# Fitting a minibinder to adenylyl-sulfate kinase

This site on adenylyl-sulfate kinase posed a mixed chemical problem: nonpolar helical surface lay among charged side chains, next to a strand with backbone groups open to hydrogen bonding. A 65-residue minibinder faced it with two helices and a connecting loop.

Target sequence: MHQKGIVIWFTGLSGSGKTTLANLLKERLSTEGYKTCHVDGDLLRTGLCSDLGFSDSDRSENIRRAAELCKVLYDCGIVVIASLISPFETDRRKARNLFPKGSFLEVYLDADLETCEQRDVKGLYKKARAGQIESFTGIDSPYELPENPDLILSTGINSKEECAAFLHDFILPRIKS

Starting binder: MMTKRQKFLQKEKEDIVKFLFILFEAQGNYDFPSSLSKEEKAKERKELLEAVKKRVRKMFDERMK

The predicted pose of the binder on its target:
């Protein structure tokens, strides 16, 4: 099956559910016969972005490189799922601008800092509060809310299964067209 | 003699091609249709990796013009 490429770009705080929803979406799409690739921010920092720190300019460069990788995969007809905090609106806009209209879907995972910190899935919030991590997004580095996301998922309120269903229902008509 | 822009693009091309091996070899990053057999998935993975590498080279060669 030849499939139309598309990029699904998750943005949100650490702990907002980006990786969880990426995996659930991949599972559903794979069952339906799609080829998918998950581009994860942590994986990027072990390779393509291993030279980058957490300054504002390094965060912007990380997003630029991730978007270029997504562009290559998209051009090959892959459904690309990107899970990156991507805290700055300007950087998300530049990433979107690499793609035709309708081929880049910005999905904001709406969970506030308090909820994400209580979850603290990776123990990173605890380390940041103890001063062991500098420039942590949401604590001492900003997160800029998306101005015009294509979809908002209330991951702080709805279950992962509910959010995955909303996401799948939103995505599927757009990759079939 | 390559310009600064061309040197930048050449480096980025090489870095992306190198990272594609990591991305395609790491379990769980790339999924094929679940209906494919193990042998079919291995064949599709190899073919897709070569197609993606070819696309990277073409895209950056065009940008260098």
């Amino acid at each position: 099956m030849h499939q139309k490429g598309i990029v699904i770009w998750f943005t949100g705080l650490s702990g907002s559910g980006k990786t969880t929803l990426a995996n659930l979406l991949k599972e559903r799409l794979s069952t339906e016969g799609y080829k998918t690739c998950h581009v994860d921010g942590d994986l990027l920092r072990t390779g393509l972005c291993s030279d980058l720190g957490f300054s504002d300019s390094d965060r912007s460069e990380n997003i630029r490189r991730a978007a270029e990788l997504c562009k290559v995969l998209y051009d090959c007809g892959i459904v690309v799922i990107a899970s990156l905090i991507s805290p700055f609106e300007t950087d998300r806009r530049k990433a979107r601008n690499l793609f035709p209209k309708g081929s880049f879907l910005e999905v904001y995972l709406d969970a506030d800092l308090e909820t994400c910190e209580q979850r603290d899935v990776k123990g990173l919030y605890k380390k940041a509060r103890a001063g062991q991590i500098e420039s942590f997004t949401g604590i001492d580095s900003p997160y800029e809310l998306p101005e015009n996301p294509d979809l908002i998922l209330s991951t702080g309120i709805n279950s992962k299964e509910e959010c995955a269903a909303f996401l799948h229902d939103f995505i599927l008509p757009r990759i079939k067209s | 003699m390559m310009t600064k822009r061309q040197k930048f693009l050449q480096k980025e091309k090489e870095d992306i091609v190198k990272f594609l091996f990591i991305l395609f070899e790491a379990q769980g990053n790339y999924d094929f249709p679940s209906s494919l057999s193990k042998e079919e998935k291995a064949k599709e993975r190899k073919e897709l990796l070569e197609a993606v590498k070819k696309r990277v080279r073409k895209m950056f060669d065009e940008r260098m013009k």

All structures and binding effects here were predicted, and none was observed experimentally.

## 1. R63P

Binder Arg63, in helix 2, formed a salt bridge with target Glu68. The proline mutant was strongly disfavored by the calculation. Pro63 made no lasting contact, and both the lost charge pair and proline's tendency to disrupt helices may have contributed.

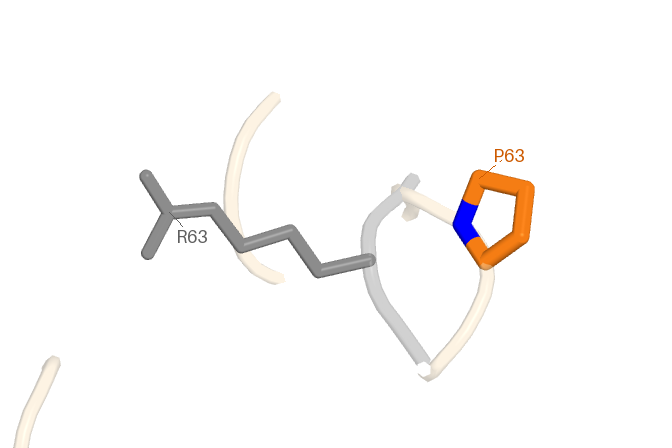
R63P, with the old binder overlaid on the new pose and no target residue near enough to draw; close-ups show old side chains gray, new ones orange and target residues blue. Throughout, dashed lines are the polar contacts of just the one model drawn; the text goes by what most predictions agree on, which may be fewer bonds.

## 2. I16G+F19Y+D31Q

Binder Ile16 grazed target Leu48, Glu68 and Leu69, while Phe19 rested against target Leu43, Leu44, Gly47, Leu48 and Leu69. Binder Asp31 paired with target Lys26 and bonded to the Thr36 backbone. This mutant was expected to be a weaker binder.

The pose shifted and Gly16 lost contact. Tyr19 only brushed target Leu48, although Gln31 hydrogen-bonded to target Ser30. A hydroxyl may have suited the leucine patch poorly, but the mutations' effects were not separated.

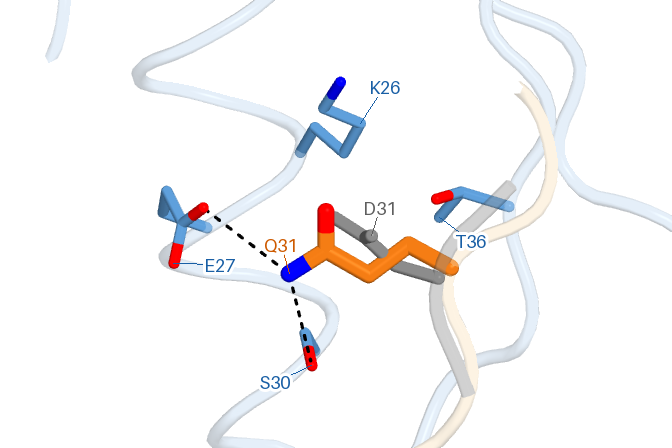
D31Q with target Lys26, Glu27, Ser30 and Thr36.

## 3. D31N+P33A+A51S

Binder Asp31 held target Lys26 and Thr36, Pro33 lay against target Gly33, and Ala51 skimmed target Cys76. The calculation favored the combination, which became the working design.

Asn31 gave up the salt bridge but hydrogen-bonded to both the backbone and side chain of target Thr36. Ala33 and Ser51 had no steady partners, while binder Ile16 settled against target Leu48. Better bonding to the strand was plausible, though no single mutation could be credited.

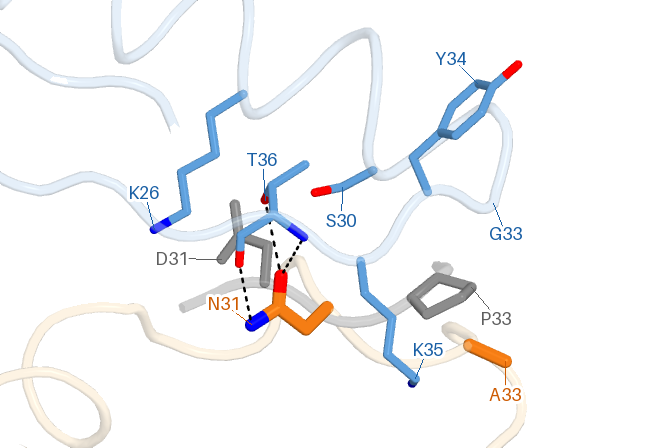
D31N+P33A with target Lys26, Ser30, Gly33 and Thr36.

## 4. V56A

In helix 2, binder Val56 leaned on target Val72. Alanine was expected to give a stronger binder and was carried forward. Ala56 kept that contact, while binder Ile16 gained packing against target Glu68 and Leu69, and binder Leu23 against target Leu73. The smaller, helix-friendly residue may have let both helices seat more closely.

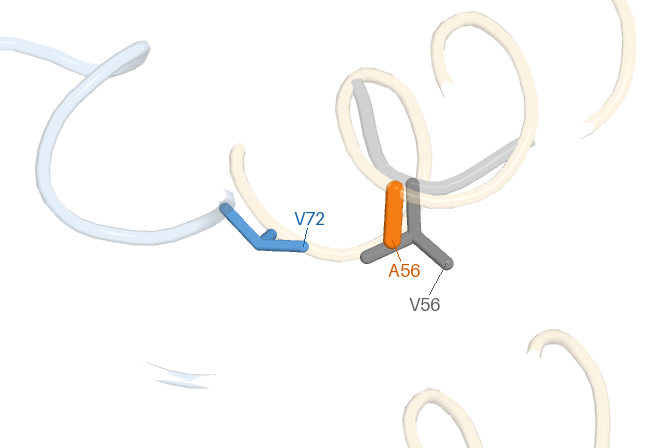
V56A with target Val72.

## 5. F32W

The binder's loop residue Phe32 lay along target Lys35. Tryptophan left predicted binding about the same and was not kept. Trp32 spread across target Gly33, Tyr34 and Lys35 and made a backbone bond with target Ser30, extra contact that brought no evident benefit.

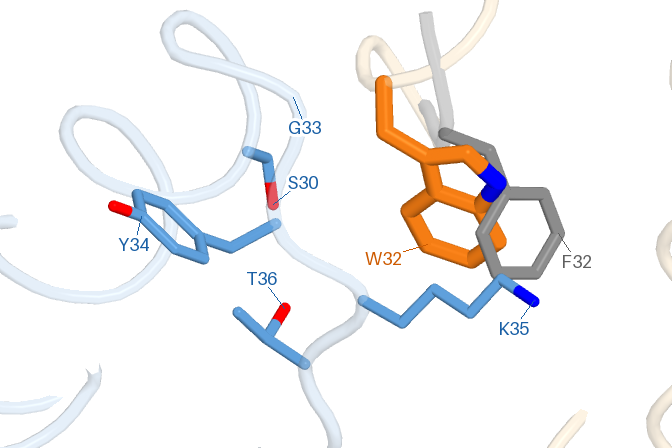
F32W with target Ser30, Gly33, Tyr34 and Lys35.

## 6. F19I

From helix 1, binder Phe19 covered the target's leucine patch. Isoleucine was disfavored by the calculation. It retained target Leu44, Leu48 and Leu69 but missed Leu43 and Gly47, and binder Phe8 came off target Arg64. Nonpolar character alone seemed insufficient; the patch apparently preferred a broad, unsubstituted ring.

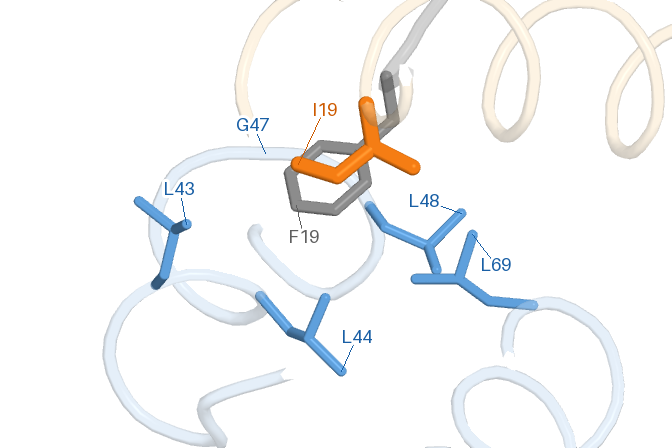
F19I with target Leu43, Leu44, Gly47, Leu48 and Leu69.

## 7. I16L+F19S+R55M

Binder Ile16 and Phe19 shared target Leu48 and Leu69, while binder Arg55 rested on target Asp75 and Cys76. A much weaker binder was expected from this mutant. It could not be placed reliably, so its contacts were unknown. Losing the phenyl ring was a likely contributor, but the other mutations could also have mattered.

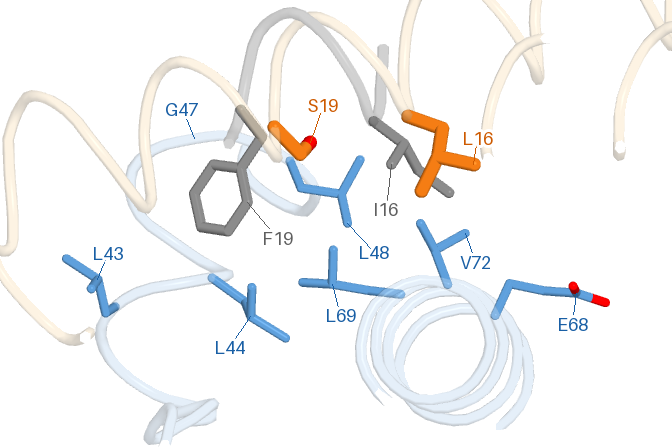
I16L+F19S with target Leu43, Leu44, Leu48, Glu68 and Leu69.

## 8. E12Y

Binder Glu12, in helix 1, formed a salt bridge with target Arg64. The calculation heavily disfavored tyrosine and yielded no dependable bound arrangement. A neutral ring could not replace the charge pair, and its bulk may have added to the cost.

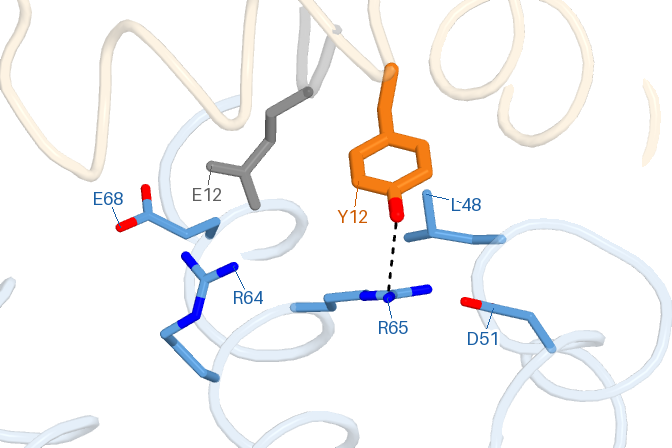
E12Y with target Leu48, Asp51, Arg64, Arg65 and Glu68.

## 9. E12M

Methionine next replaced binder Glu12, the partner of target Arg64. This mutant was also expected to bind far more weakly. Met12 merely grazed target Leu48 and Arg64, and binder Gln27 lost its hydrogen bond to target Lys26. Since a flexible chain and a ring both fared badly, the missing negative charge was the likeliest common cause.

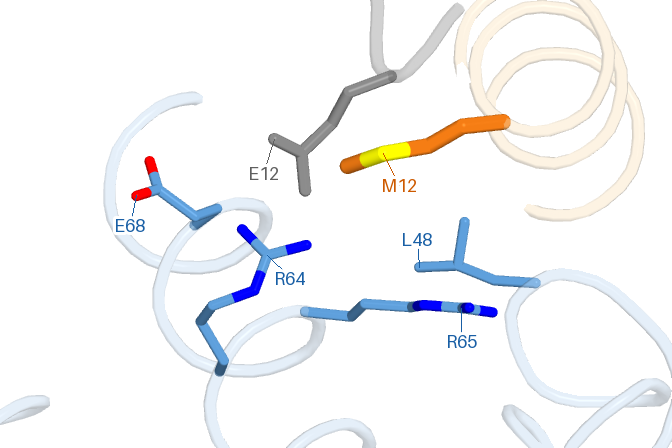
E12M with target Leu48, Arg64, Arg65 and Glu68.

## 10. D15S+F24T+Q27K

Along helix 1, binder Asp15 brushed target Leu48, Phe24 met target Leu73, and Gln27 hydrogen-bonded to target Lys26 and the His38 backbone. The set was disfavored by the calculation.

Ser15 kept its light contact, but Thr24 and Lys27 had no stable partners. Threonine was probably too short, and lysine may have been repelled by target Lys26; their shares in the loss were unresolved.

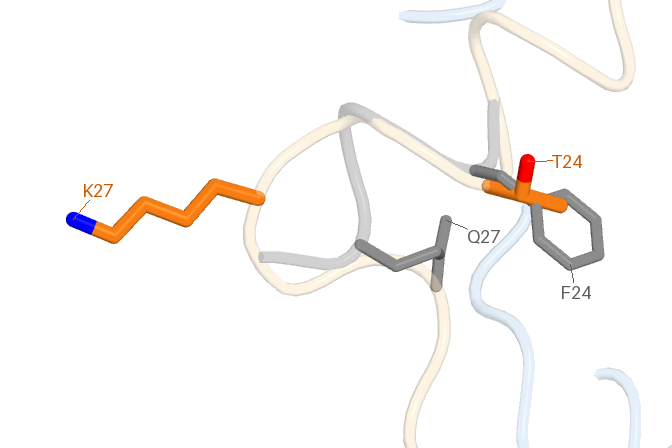
F24T+Q27K, with the old binder overlaid on the new pose and no target residue near enough to draw.

## 11. V52S

Binder Val52 tucked against target Leu73 and Cys76 from helix 2. With serine, predicted binding was much weaker, and no trustworthy pose emerged. A small hydroxyl side chain presumably covered this nonpolar surface poorly.

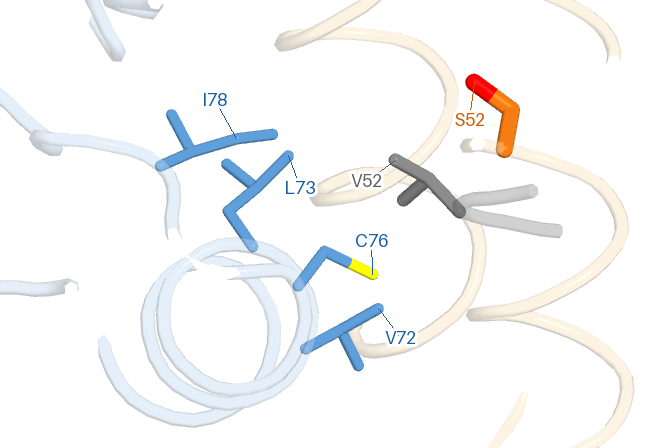
V52S overlaid on the earlier pose, with target Val72, Leu73, Cys76 and Ile78.

## 12. I22L

Binder Ile22, in helix 1, only just reached target Leu43. The calculation was indifferent to leucine, so isoleucine stayed. Leu22 made fuller contact with that residue, suggesting that added packing here counted for little.

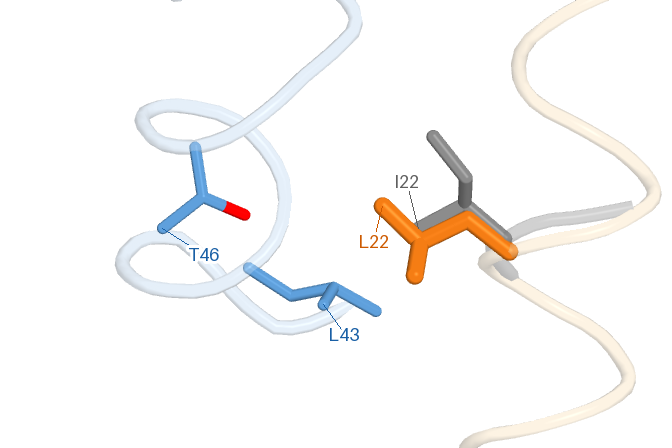
I22L with target Leu43 and Thr46.

## 13. Y30S

In the loop, binder Tyr30 lay across target Lys26, Lys35 and Thr36 and hydrogen-bonded to the Thr36 backbone. Serine was favored by the calculation and entered the working design.

Binder Ser30 and Asn31 now both hydrogen-bonded to target Lys26, and Asn31 paired backbone to backbone with target Thr36. Helix 1 adjusted too: binder Leu20 replaced Ile16 on target Leu69, and Leu23 left target Val39 and Leu73. Removing the ring may have let the loop align its polar groups better.

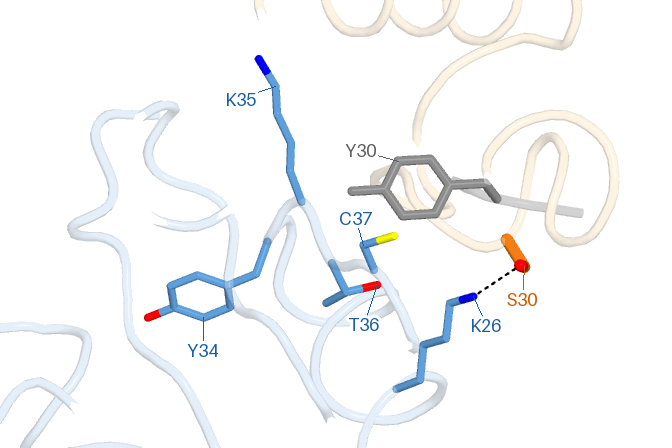
Y30S with target Lys26, Tyr34, Lys35, Thr36 and Cys37.

## 14. N31I

Binder Asn31 bridged target Lys26 and Thr36. The isoleucine mutant was expected to be a far weaker binder, and its placement was uncertain. Isoleucine's side chain could not hydrogen-bond to lysine, but that alone was not a secure explanation for so large a drop.

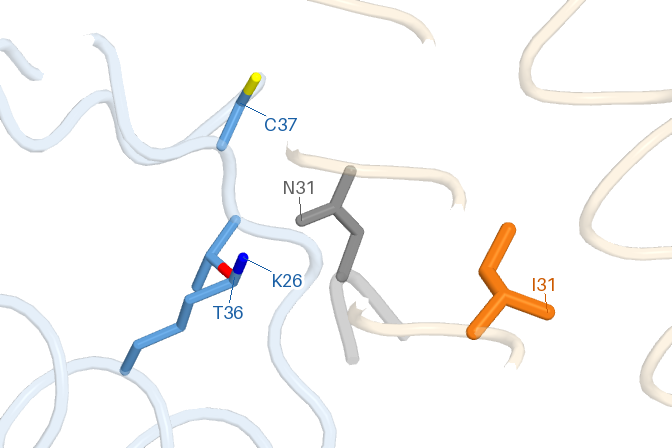
N31I overlaid on the earlier pose, with target Lys26, Thr36 and Cys37.

## 15. L23A

Binder Leu23 reached from helix 1 to target Cys37 and Leu69. Shortening it was disfavored by the calculation. Ala23 made no persistent contact, and although binder Leu20 picked up target Leu73, a methyl group probably left the space between the target's strand and helix underfilled.

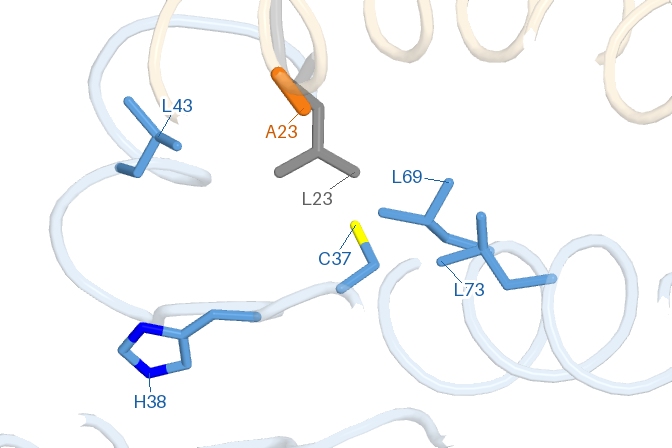
L23A with target Cys37, His38, Leu43, Leu69 and Leu73.

## 16. S51A

Binder Ser51 lightly touched target Cys76. Restoring the original alanine made no appreciable difference to predicted binding, and serine remained. Ala51 made the same glancing contact, consistent with a peripheral position that accepted either small residue.

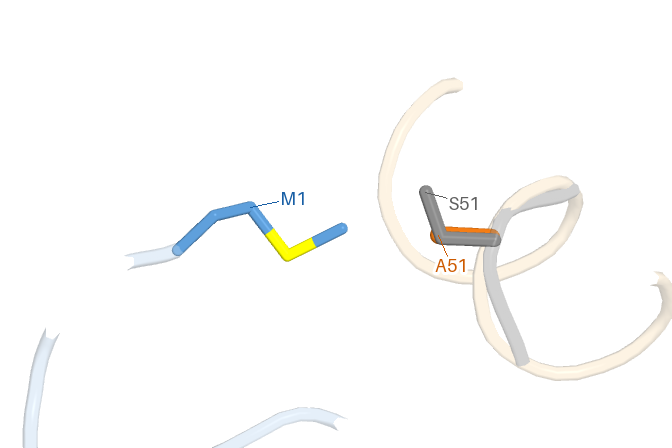
S51A with target Met1.

## 17. M1G+N31I+S51A

Binder Met1 had no regular partner, Asn31 bonded to target Lys26 and Thr36, and Ser51 skimmed target Cys76. This mutant was expected to bind about as well as the working design, which was retained.

Gly1 stayed free, Ala51 stayed peripheral, and Ile31 kept the backbone pairing with target Thr36. Binder Gln27, Ser30 and Phe32 gained contacts, while Phe24, Glu44 and Val52 lost some. Asparagine was therefore not indispensable, though the contacts did not explain why N31I was tolerated here and so costly alone.

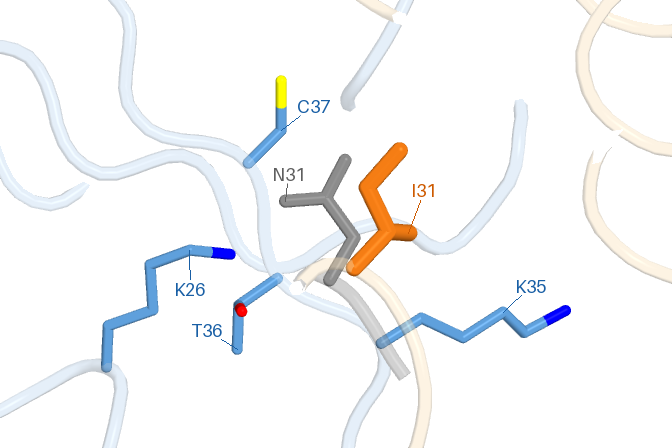
N31I with target Lys26, Lys35, Thr36 and Cys37.

## 18. S34N+L48F+F60N

The backbone of binder Ser34 bonded to target Ser30. In helix 2, binder Leu48 sat against target Ile78, and Phe60 grazed target Glu68. The calculation strongly disfavored this mutant and gave no credible pose. Crowding of target Ile78 by the new ring was one possibility, but no mutation was tested alone.

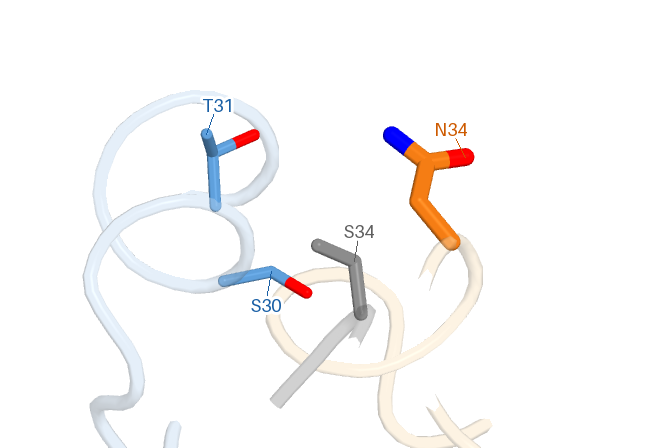
S34N overlaid on the earlier pose, with target Ser30 and Thr31.

## What the target wanted

The best design was mutant 13, carrying Y30S+D31N+P33A+A51S+V56A. It was expected to be a much stronger binder than the start, and its interface was confidently modelled.

Final binder: MMTKRQKFLQKEKEDIVKFLFILFEAQGNSNFASSLSKEEKAKERKELLESVKKRARKMFDERMK

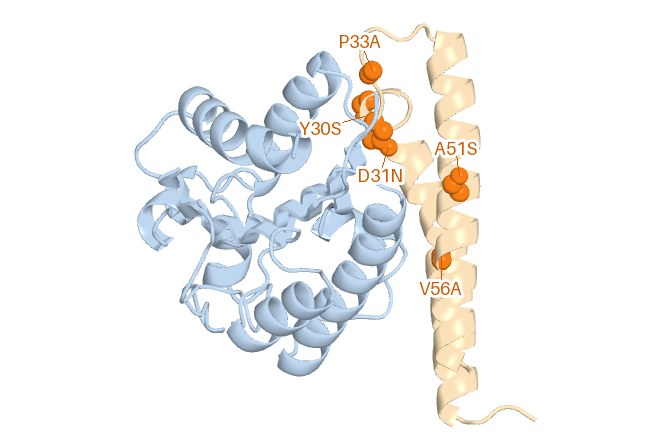
The final complex, with the target pale blue, the binder pale orange and side chains that differ from the start as orange spheres.

The predictions favored a nonpolar core flanked by charge pairs. In helix 1, this meant a phenyl ring at binder position 19 over the target's leucine patch, a leucine-sized chain at 23, and an acid at 12 facing target Arg64. Binder Phe24 and Gln27 also appeared useful, though they were only changed together. In helix 2, the preference was for nonpolar valine at 52, small alanine at 56 against target Val72, and arginine at 63 opposite target Glu68, although arginine was compared only with proline.

The binder's loop did best with compact polar residues at 30 and 31, hydrogen-bonding to target Lys26 and Thr36. The calculations argued against neutralizing binder position 12, shrinking 19 or 23, making 52 polar, or placing proline at 63, and they gave no reward for extra contact at 22 or 32.